User: The target is a DinB family protein from Bacteroidota.

Target sequence: MKISFLIFIGFLSMRITAQNRVIPTFLEKWENSKNYLIAVASAMPEEKYDFRPTKREMSFGEQLLHIRENMLMLATTYFTDNPLQKENMAVAQNDKTHIILFLAEAFDQTSAIVKAIKPNDLSQEVDFFAGTKTKLQILNLMQDHVTHHRGQLIVYLNLNGIEPPKYIGW

Starting minibinder: EFNEDGLTPIERQSVQGLKDNNGPLTEDQIESFVRKLRRKAAENGGTITKDQIFAAMDEQAAEVEEDRAQ

Folding the sequences together gives this model.
Amino acid sequence: MKISFLIFIGFLSMRITAQNRVIPTFLEKWENSKNYLIAVASAMPEEKYDFRPTKREMSFGEQLLHIRENMLMLATTYFTDNPLQKENMAVAQNDKTHIILFLAEAFDQTSAIVKAIKPNDLSQEVDFFAGTKTKLQILNLMQDHVTHHRGQLIVYLNLNGIEPPKYIGW
Amino acid sequence: EFNEDGLTPIERQSVQGLKDNNGPLTEDQIESFVRKLRRKAAENGGTITKDQIFAAMDEQAAEVEEDRAQ
Repeated sequence: MKISFLIFIGFLSMRITAQNRVIPTFLEKWENSKNYLIAVASAMPEEKYDFRPTKREMSFGEQLLHIRENMLMLATTYFTDNPLQKENMAVAQNDKTHIILFLAEAFDQTSAIVKAIKPNDLSQEVDFFAGTKTKLQILNLMQDHVTHHRGQLIVYLNLNGIEPPKYIGW
Repeated sequence: EFNEDGLTPIERQSVQGLKDNNGPLTEDQIESFVRKLRRKAAENGGTITKDQIFAAMDEQAAEVEEDRAQ
């Protein structure tokens, strides 16, 4: 009986420790993702922010604002009590300098939200348009979506003869 | 009239997913999509399943492609 109790506590401790590492691991990569995407955004000249590879594609600037909008929507919806509305995410100015500023601010706001997550909450189930997810799955999606669109934007740079920044996706 | 400020979380996520699949959307295309979602929810007692959302996304994607062909 006492041996079974110690084994149970050991399993519980390992689960709690593993969940606690998720937030610091996310935040380290999130800071690199911020710096990486800003480097990509900075490398594109202002006059090429309206460039799109095809008419089906968002422009370079639209992609950056879409990444910003998605991270704020996911972070506030699932990890705060006050989901942002569309007009609260709108930008009044869409030139290169302001897009980069607003993007940096969104990364920092998201970082602050994620820092406040209680690790035990990551197992909670939430409603998502593609079905029920855990908050851990939402957290993974936040990184995936940035990576997904950043990969596209690296191709935008190459199509314009601009050398992309060095990879820092760690 | 139509106001993106009043979208539910599921509606907002669905719009983001539609943009991820189909590229830029006009305000009219977003409105049309949200109205499809709301119609399906009303027919289902106020709730909508992921399969109904995916169906609405497919319907709207077809309309977006038609608009671009003009």

Reply: All the structures and binding effects here come from computation, not measurement.

User: I'm worried D20G might wreck binding. Should I be?

Reply: Yes, binding is predicted to worsen sharply. The binder's Asp20, in helix 1, hydrogen bonds to the target's His66, His145 and His149. Glycine has no side chain to reach them, and the variant cannot be placed reliably on the target. The starting design remains the template, the best so far on which each change is made.

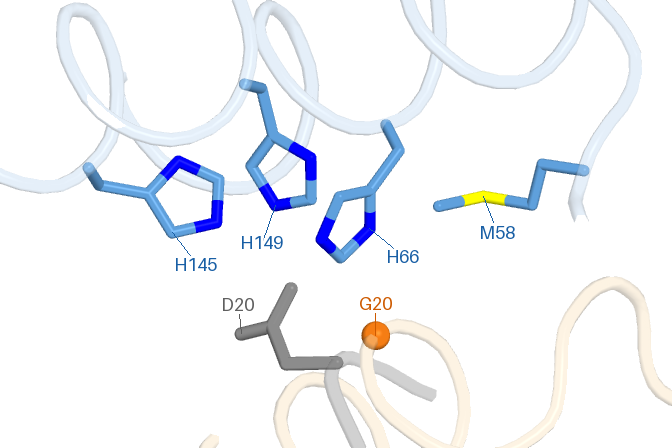
D20G beside the target's His66, His145 and His149, with the old side chain in gray, the new in orange and target residues in blue. The close-ups each come from a single predicted structure, whose polar contacts are dashed; the discussion ignores those that don't recur across predictions.

User: Does D5N+Q16L push affinity up or down?

Reply: Up, as modelled, so this becomes the template. In helix 1, Leu16 gives up glutamine's hydrogen bonds to the target's His66 and Glu69 but still rests against Glu69 and Met73, a plausible fit for a hydrophobic side chain. In a binder loop, Asn5 keeps a hydrogen bond to the backbone of the target's Glu87 while removing a charge repulsion. Either change could outweigh the loss of the binder's Lys19 salt bridge to Glu69.

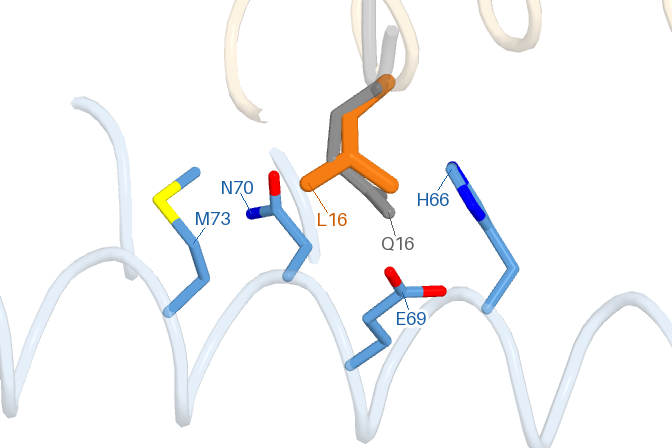
Q16L among the target's His66, Glu69, Asn70 and Met73.

User: What does D20S+F54Y do to affinity?

Reply: It greatly reduces predicted affinity, so the template stays. Ser20 still hydrogen bonds to the three target histidines, but lacks aspartate's charge. In helix 3, Tyr54 keeps the target's Ala130 and loses Phe129, while the binder's Ile10 loses the target's Asp127 and Phe128. The missing charge or the poorer packing could be responsible.

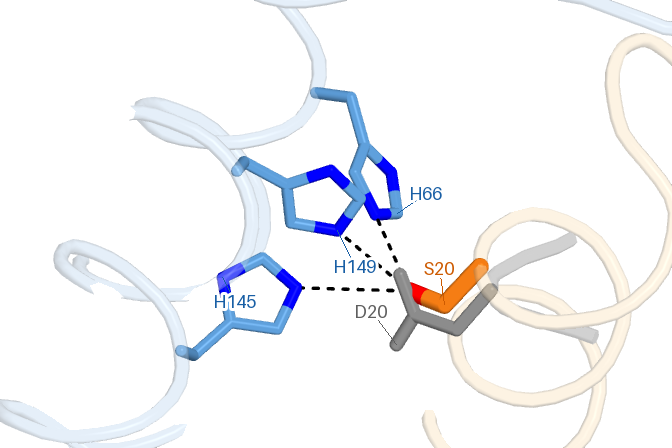
D20S with the target's His66, His145 and His149.

User: Does K50H gain or lose affinity against the template?

Reply: Neither; predicted affinity is about the same, and Lys50 stays. This helix 3 lysine lies against the target's Ala130 and Gly131. Histidine adds contact with Phe129 and hydrogen bonds to Asp127 and the Phe128 backbone. The binder's Phe54 loses Phe129, however, which may cancel the benefit.

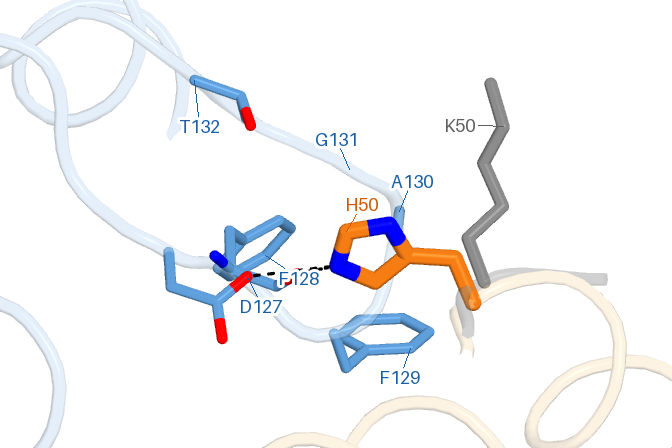
K50H along the target's Asp127 to Thr132.

User: Should I fear for binding with I10K+S14H+K50R+F54V?

Reply: Yes, predicted binding falls steeply, and the set is dropped. In the template's helix 1, Ile10 covers the target's Asp127, Phe128 and Phe129, and Ser14 grazes Phe129. Lys50 and Phe54 meet the same target loop at Phe129 to Gly131. The variant has no trustworthy pose, and no one change can be blamed.

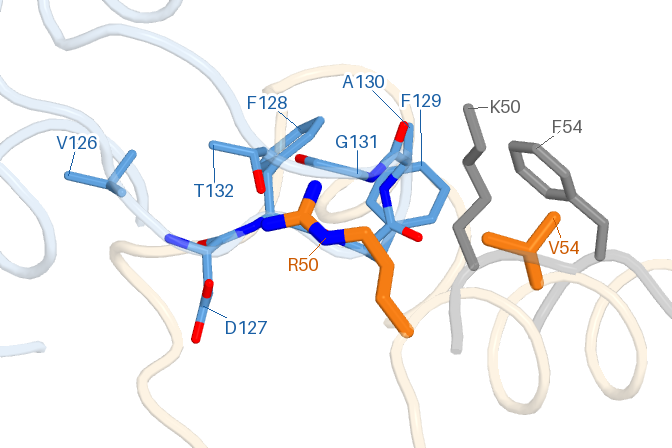
K50R+F54V laid onto the template's pose, near the target's Val126 to Thr132.

User: Which way does Q13L move affinity?

Reply: Up, by prediction, making it the new template. The binder's Gln13, in helix 1, sits among the target's Met73, Tyr78, Phe128 and Phe129, hydrogen bonding to Tyr78 and the Phe129 backbone. Leucine forfeits those bonds and nestles against Leu74 and the three aromatic rings. This oily pocket appears to prefer a nonpolar occupant.

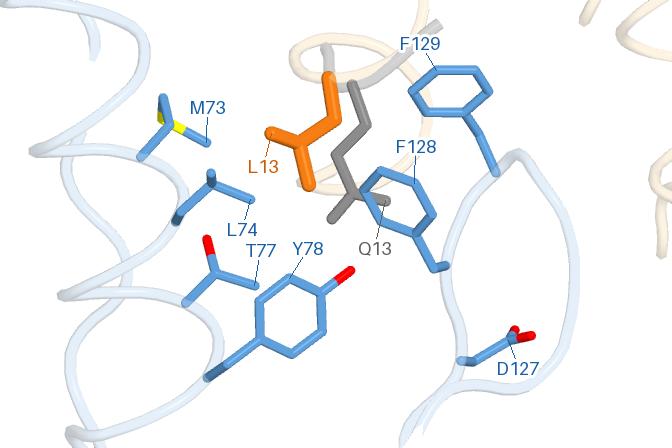
Q13L among the target's Met73, Leu74, Tyr78, Phe128 and Phe129.

User: What does K50H do now that the binder has Leu13?

Reply: It leaves modelled affinity about level and is not kept. His50 again bonds to the target's Asp127 and Phe128 backbone and reaches Phe129. The binder's Leu13 gains the target's Met73, but both Leu13 and Phe54 lose Phe129, so it looks like an even trade.

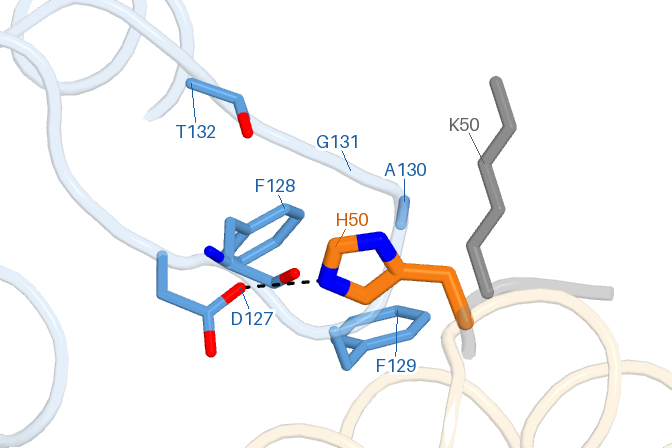
K50H in the Leu13 template, beside the target's Asp127 to Thr132.

User: Is L16G+K19E a gain or a loss?

Reply: A large predicted loss, so both are discarded. The template's Leu16 fits against the target's His66, Glu69, Asn70 and Met73, whereas Lys19, a helical turn away, only brushes Met58 and His66. Neither replacement holds a lasting contact. Lost packing is a likely cause, though glycine can also loosen a helix and Glu19 adds negative charge.

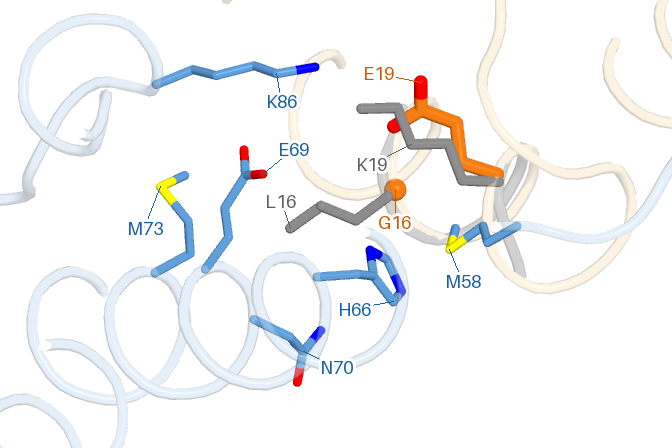
L16G+K19E near the target's Met58, His66, Glu69, Asn70 and Met73.

User: Might R12Q+G17A harm binding?

Reply: No, it seems to leave predicted binding alone, and the template stands. Both sit in helix 1. Gln12 keeps arginine's contact with the target's Met73, adding Lys86 and a hydrogen bond to Glu69. Ala17 settles onto the target's Phe129, which glycine hardly reaches, while the binder's Leu13 swaps Phe129 for Met73.

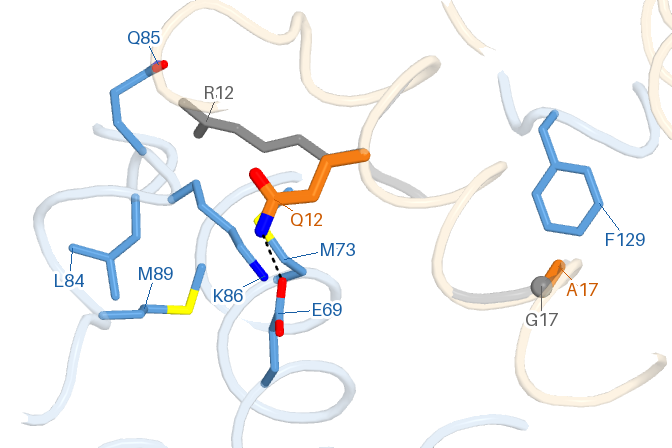
R12Q+G17A with the target's Glu69, Met73, Lys86 and Phe129.

User: Does N5D+Q52E send affinity up or down?

Reply: Neither direction, the predictions suggest, so it is set aside. Binder residue 5 shifts from the target's Glu87 to Lys86, and residue 52, in helix 3, stays off the interface. Restoring Asp5 at no apparent cost hints that Q16L supplies the earlier gain, though Q52E muddies the comparison.

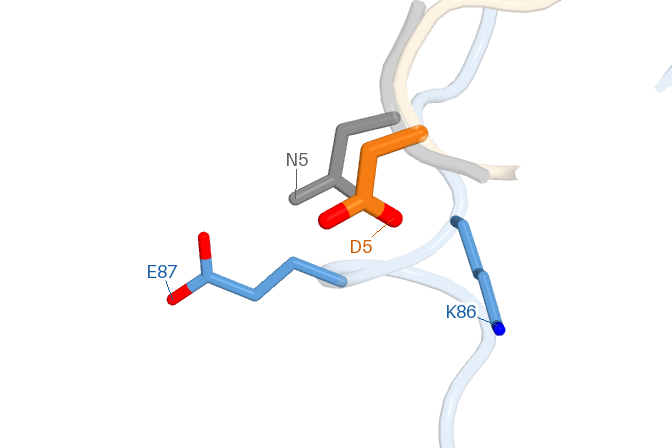
N5D beside the target's Lys86 and Glu87.

User: What effect does G6D+R35K have on affinity?

Reply: Little or none is predicted, and the template is unchanged. Neither the binder's loop position 6 nor position 35 in helix 2 holds onto the target, before or after.

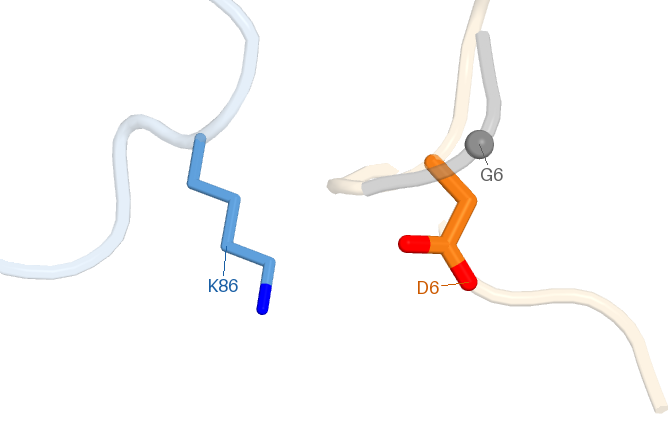
G6D with the target's Lys86.

User: Does I10K by itself gain or lose affinity?

Reply: It loses a great deal of predicted affinity and is not adopted. The binder's Ile10 lies on the target's Phe128 and Phe129, and with lysine no dependable pose emerges. Replacing a branched hydrophobe with a flexible, charged chain may unsettle that packing in this template.

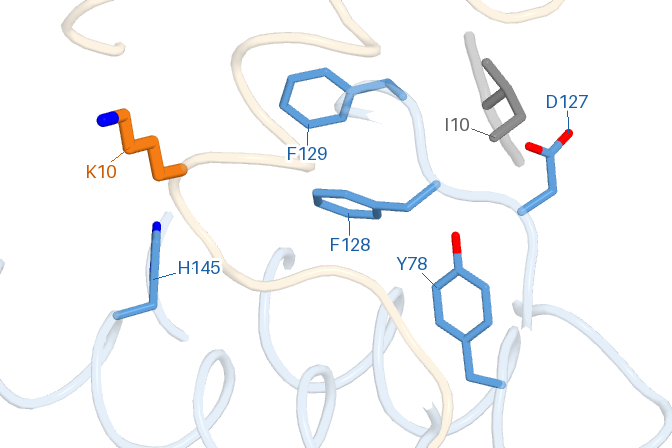
I10K laid onto the template's pose, near the target's Asp127, Phe128 and Phe129.

User: Should I worry about L16E?

Reply: Yes, binding is expected to become much weaker, so Leu16 stays. Glutamate hydrogen bonds to the target's His66 but gives up leucine's packing against Glu69, Asn70 and Met73. It also puts a negative charge beside Glu69, which probably repels it.

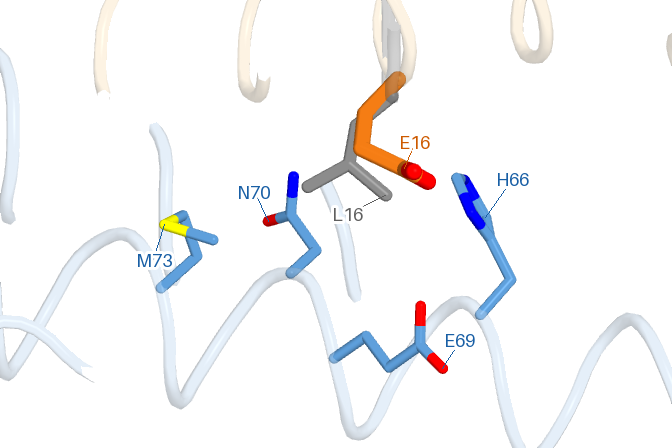
L16E facing the target's His66, Glu69, Asn70 and Met73.

User: And I10K+R12Q+L16I+G17A, up or down?

Reply: Up, in the model, and all four enter the template. The binder's Lys10 forms a salt bridge with the target's Asp127 and retains Phe129, though not Phe128. Gln12 stays on the target's Met73, Ile16 keeps leucine's partners, and Ala17 leans on Phe129. Elsewhere in the binder, Leu13 gains Met73 and Met57 loses Phe129.

Since I10K alone fares badly and R12Q+G17A is neutral, the companions may steady a pose in which lysine can reach Asp127. L16I is never tried alone, so no single change earns the credit.

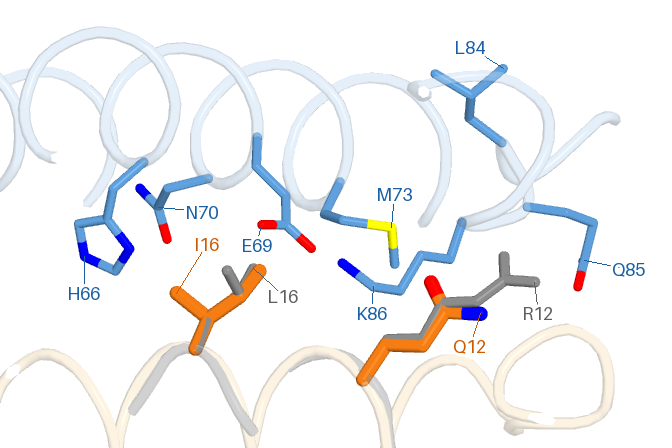
L16I and R12Q near the target's His66, Glu69, Asn70, Met73 and Lys86.

User: What does A17L do to affinity?

Reply: It reduces predicted affinity heavily, so Ala17 stays. Leucine touches the target's Phe129 just as alanine does, and the binder's Met57 regains that ring. The contacts don't explain the drop; there may be too little room for a larger side chain.

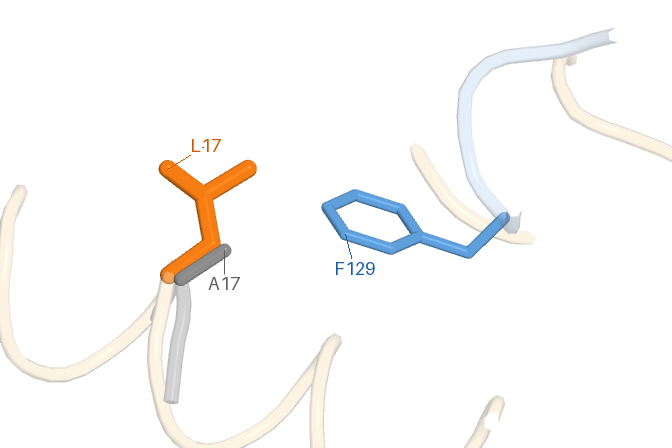
A17L against the target's Phe129.

User: Does L13V+D20K gain or lose against the template?

Reply: It loses badly in the prediction, with no reliable pose, and is dropped. Valine is shorter than the Leu13 that fills the target's pocket from Met73 to Phe129, and Lys20 reverses the charge facing the target's histidines. Either could be enough.

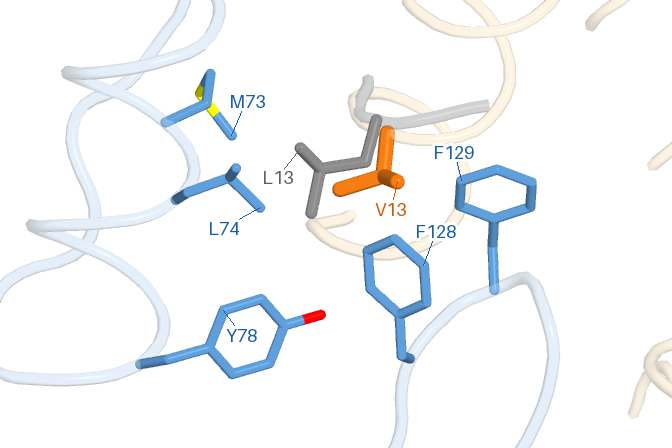
L13V laid onto the template's pose, among the target's Met73, Leu74, Tyr78, Phe128 and Phe129.

User: Could K19G+E65Q damage binding?

Reply: Yes, severely by prediction, so the template holds. Gly19 removes a like-charge pairing with the target's Lys86 and only skims Met58. In helix 3, residue 65 brushes the target's Arg56 both before and after. These contacts don't account for the loss, but glycine might destabilize helix 1 right beside the binder's Asp20.

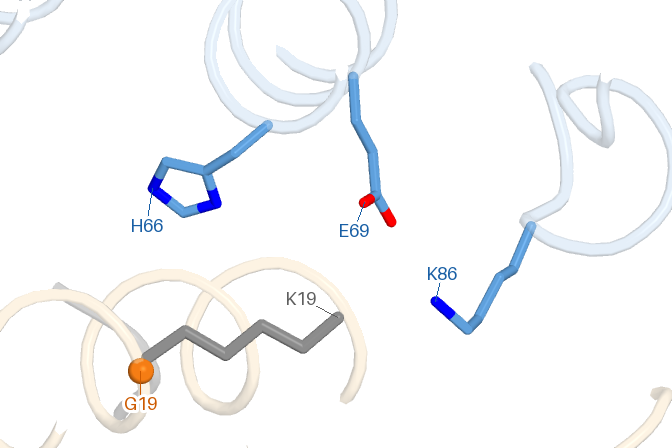
K19G near the target's His66, Glu69 and Lys86.

User: Does E4V+I16A raise or lower affinity?

Reply: It lowers predicted affinity, and is not kept. In the binder's loop, Val4 weakens glutamate's contact with the target's Lys86. Ala16 scarcely reaches the target's His66, Asn70 and Met73, and loses Glu69. That fits a need for bulk at position 16, although both changes may contribute.

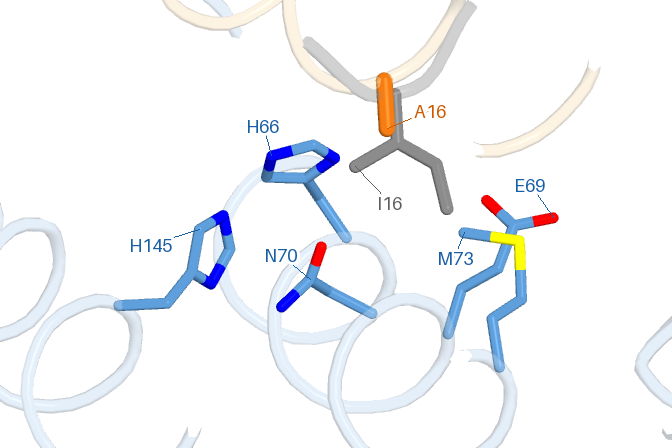
I16A among the target's His66, Glu69, Asn70 and Met73.

User: Which design is best overall, and what does this target want?

Reply: The best carries D5N+I10K+R12Q+Q13L+Q16I+G17A. It is predicted to bind far better than the start, with a confidently modelled interface.

Final sequence: EFNENGLTPKEQLSVIALKDNNGPLTEDQIESFVRKLRRKAAENGGTITKDQIFAAMDEQAAEVEEDRAQ

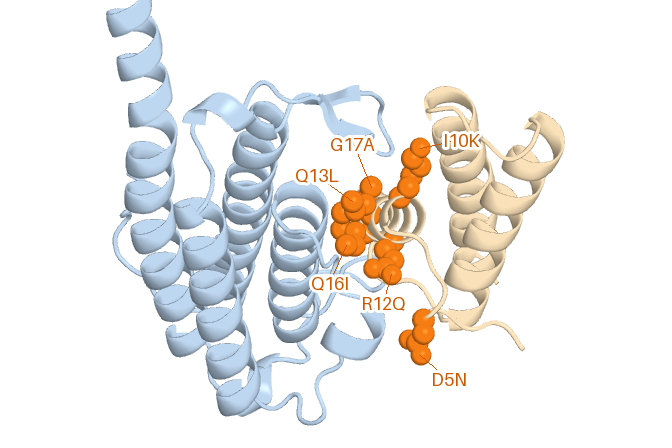
The final complex, with the target in pale blue, the binder in pale orange and side chains that differ from the start as orange spheres.

The predictions favor an interface carried by the binder's helix 1. They prefer Asp20 against the target's His66, His145 and His149, Leu13 in the pocket lined by Leu74, Tyr78, Phe128 and Phe129, and leucine or isoleucine at 16 against His66 and Met73. Binder position 17 suits a small residue beside the target's Phe129. Position 10 takes isoleucine, or lysine paired with the target's Asp127, though lysine succeeds only alongside Gln12, Ile16 and Ala17.

In helix 3, the binder's Lys50, Ile53 and Phe54 support the target's Phe129 to Gly131 loop, and extra hydrogen bonds from position 50 bring no predicted gain. Binder positions 5, 6, 35 and 52 appear tolerant of the changes tried.

The predictions disfavor replacing the binder's Asp20, an acid at 16 and leucine at 17. Combinations that shrink position 13 or 16, replace Phe54 or remove Lys19 also fare poorly, so those are best avoided too.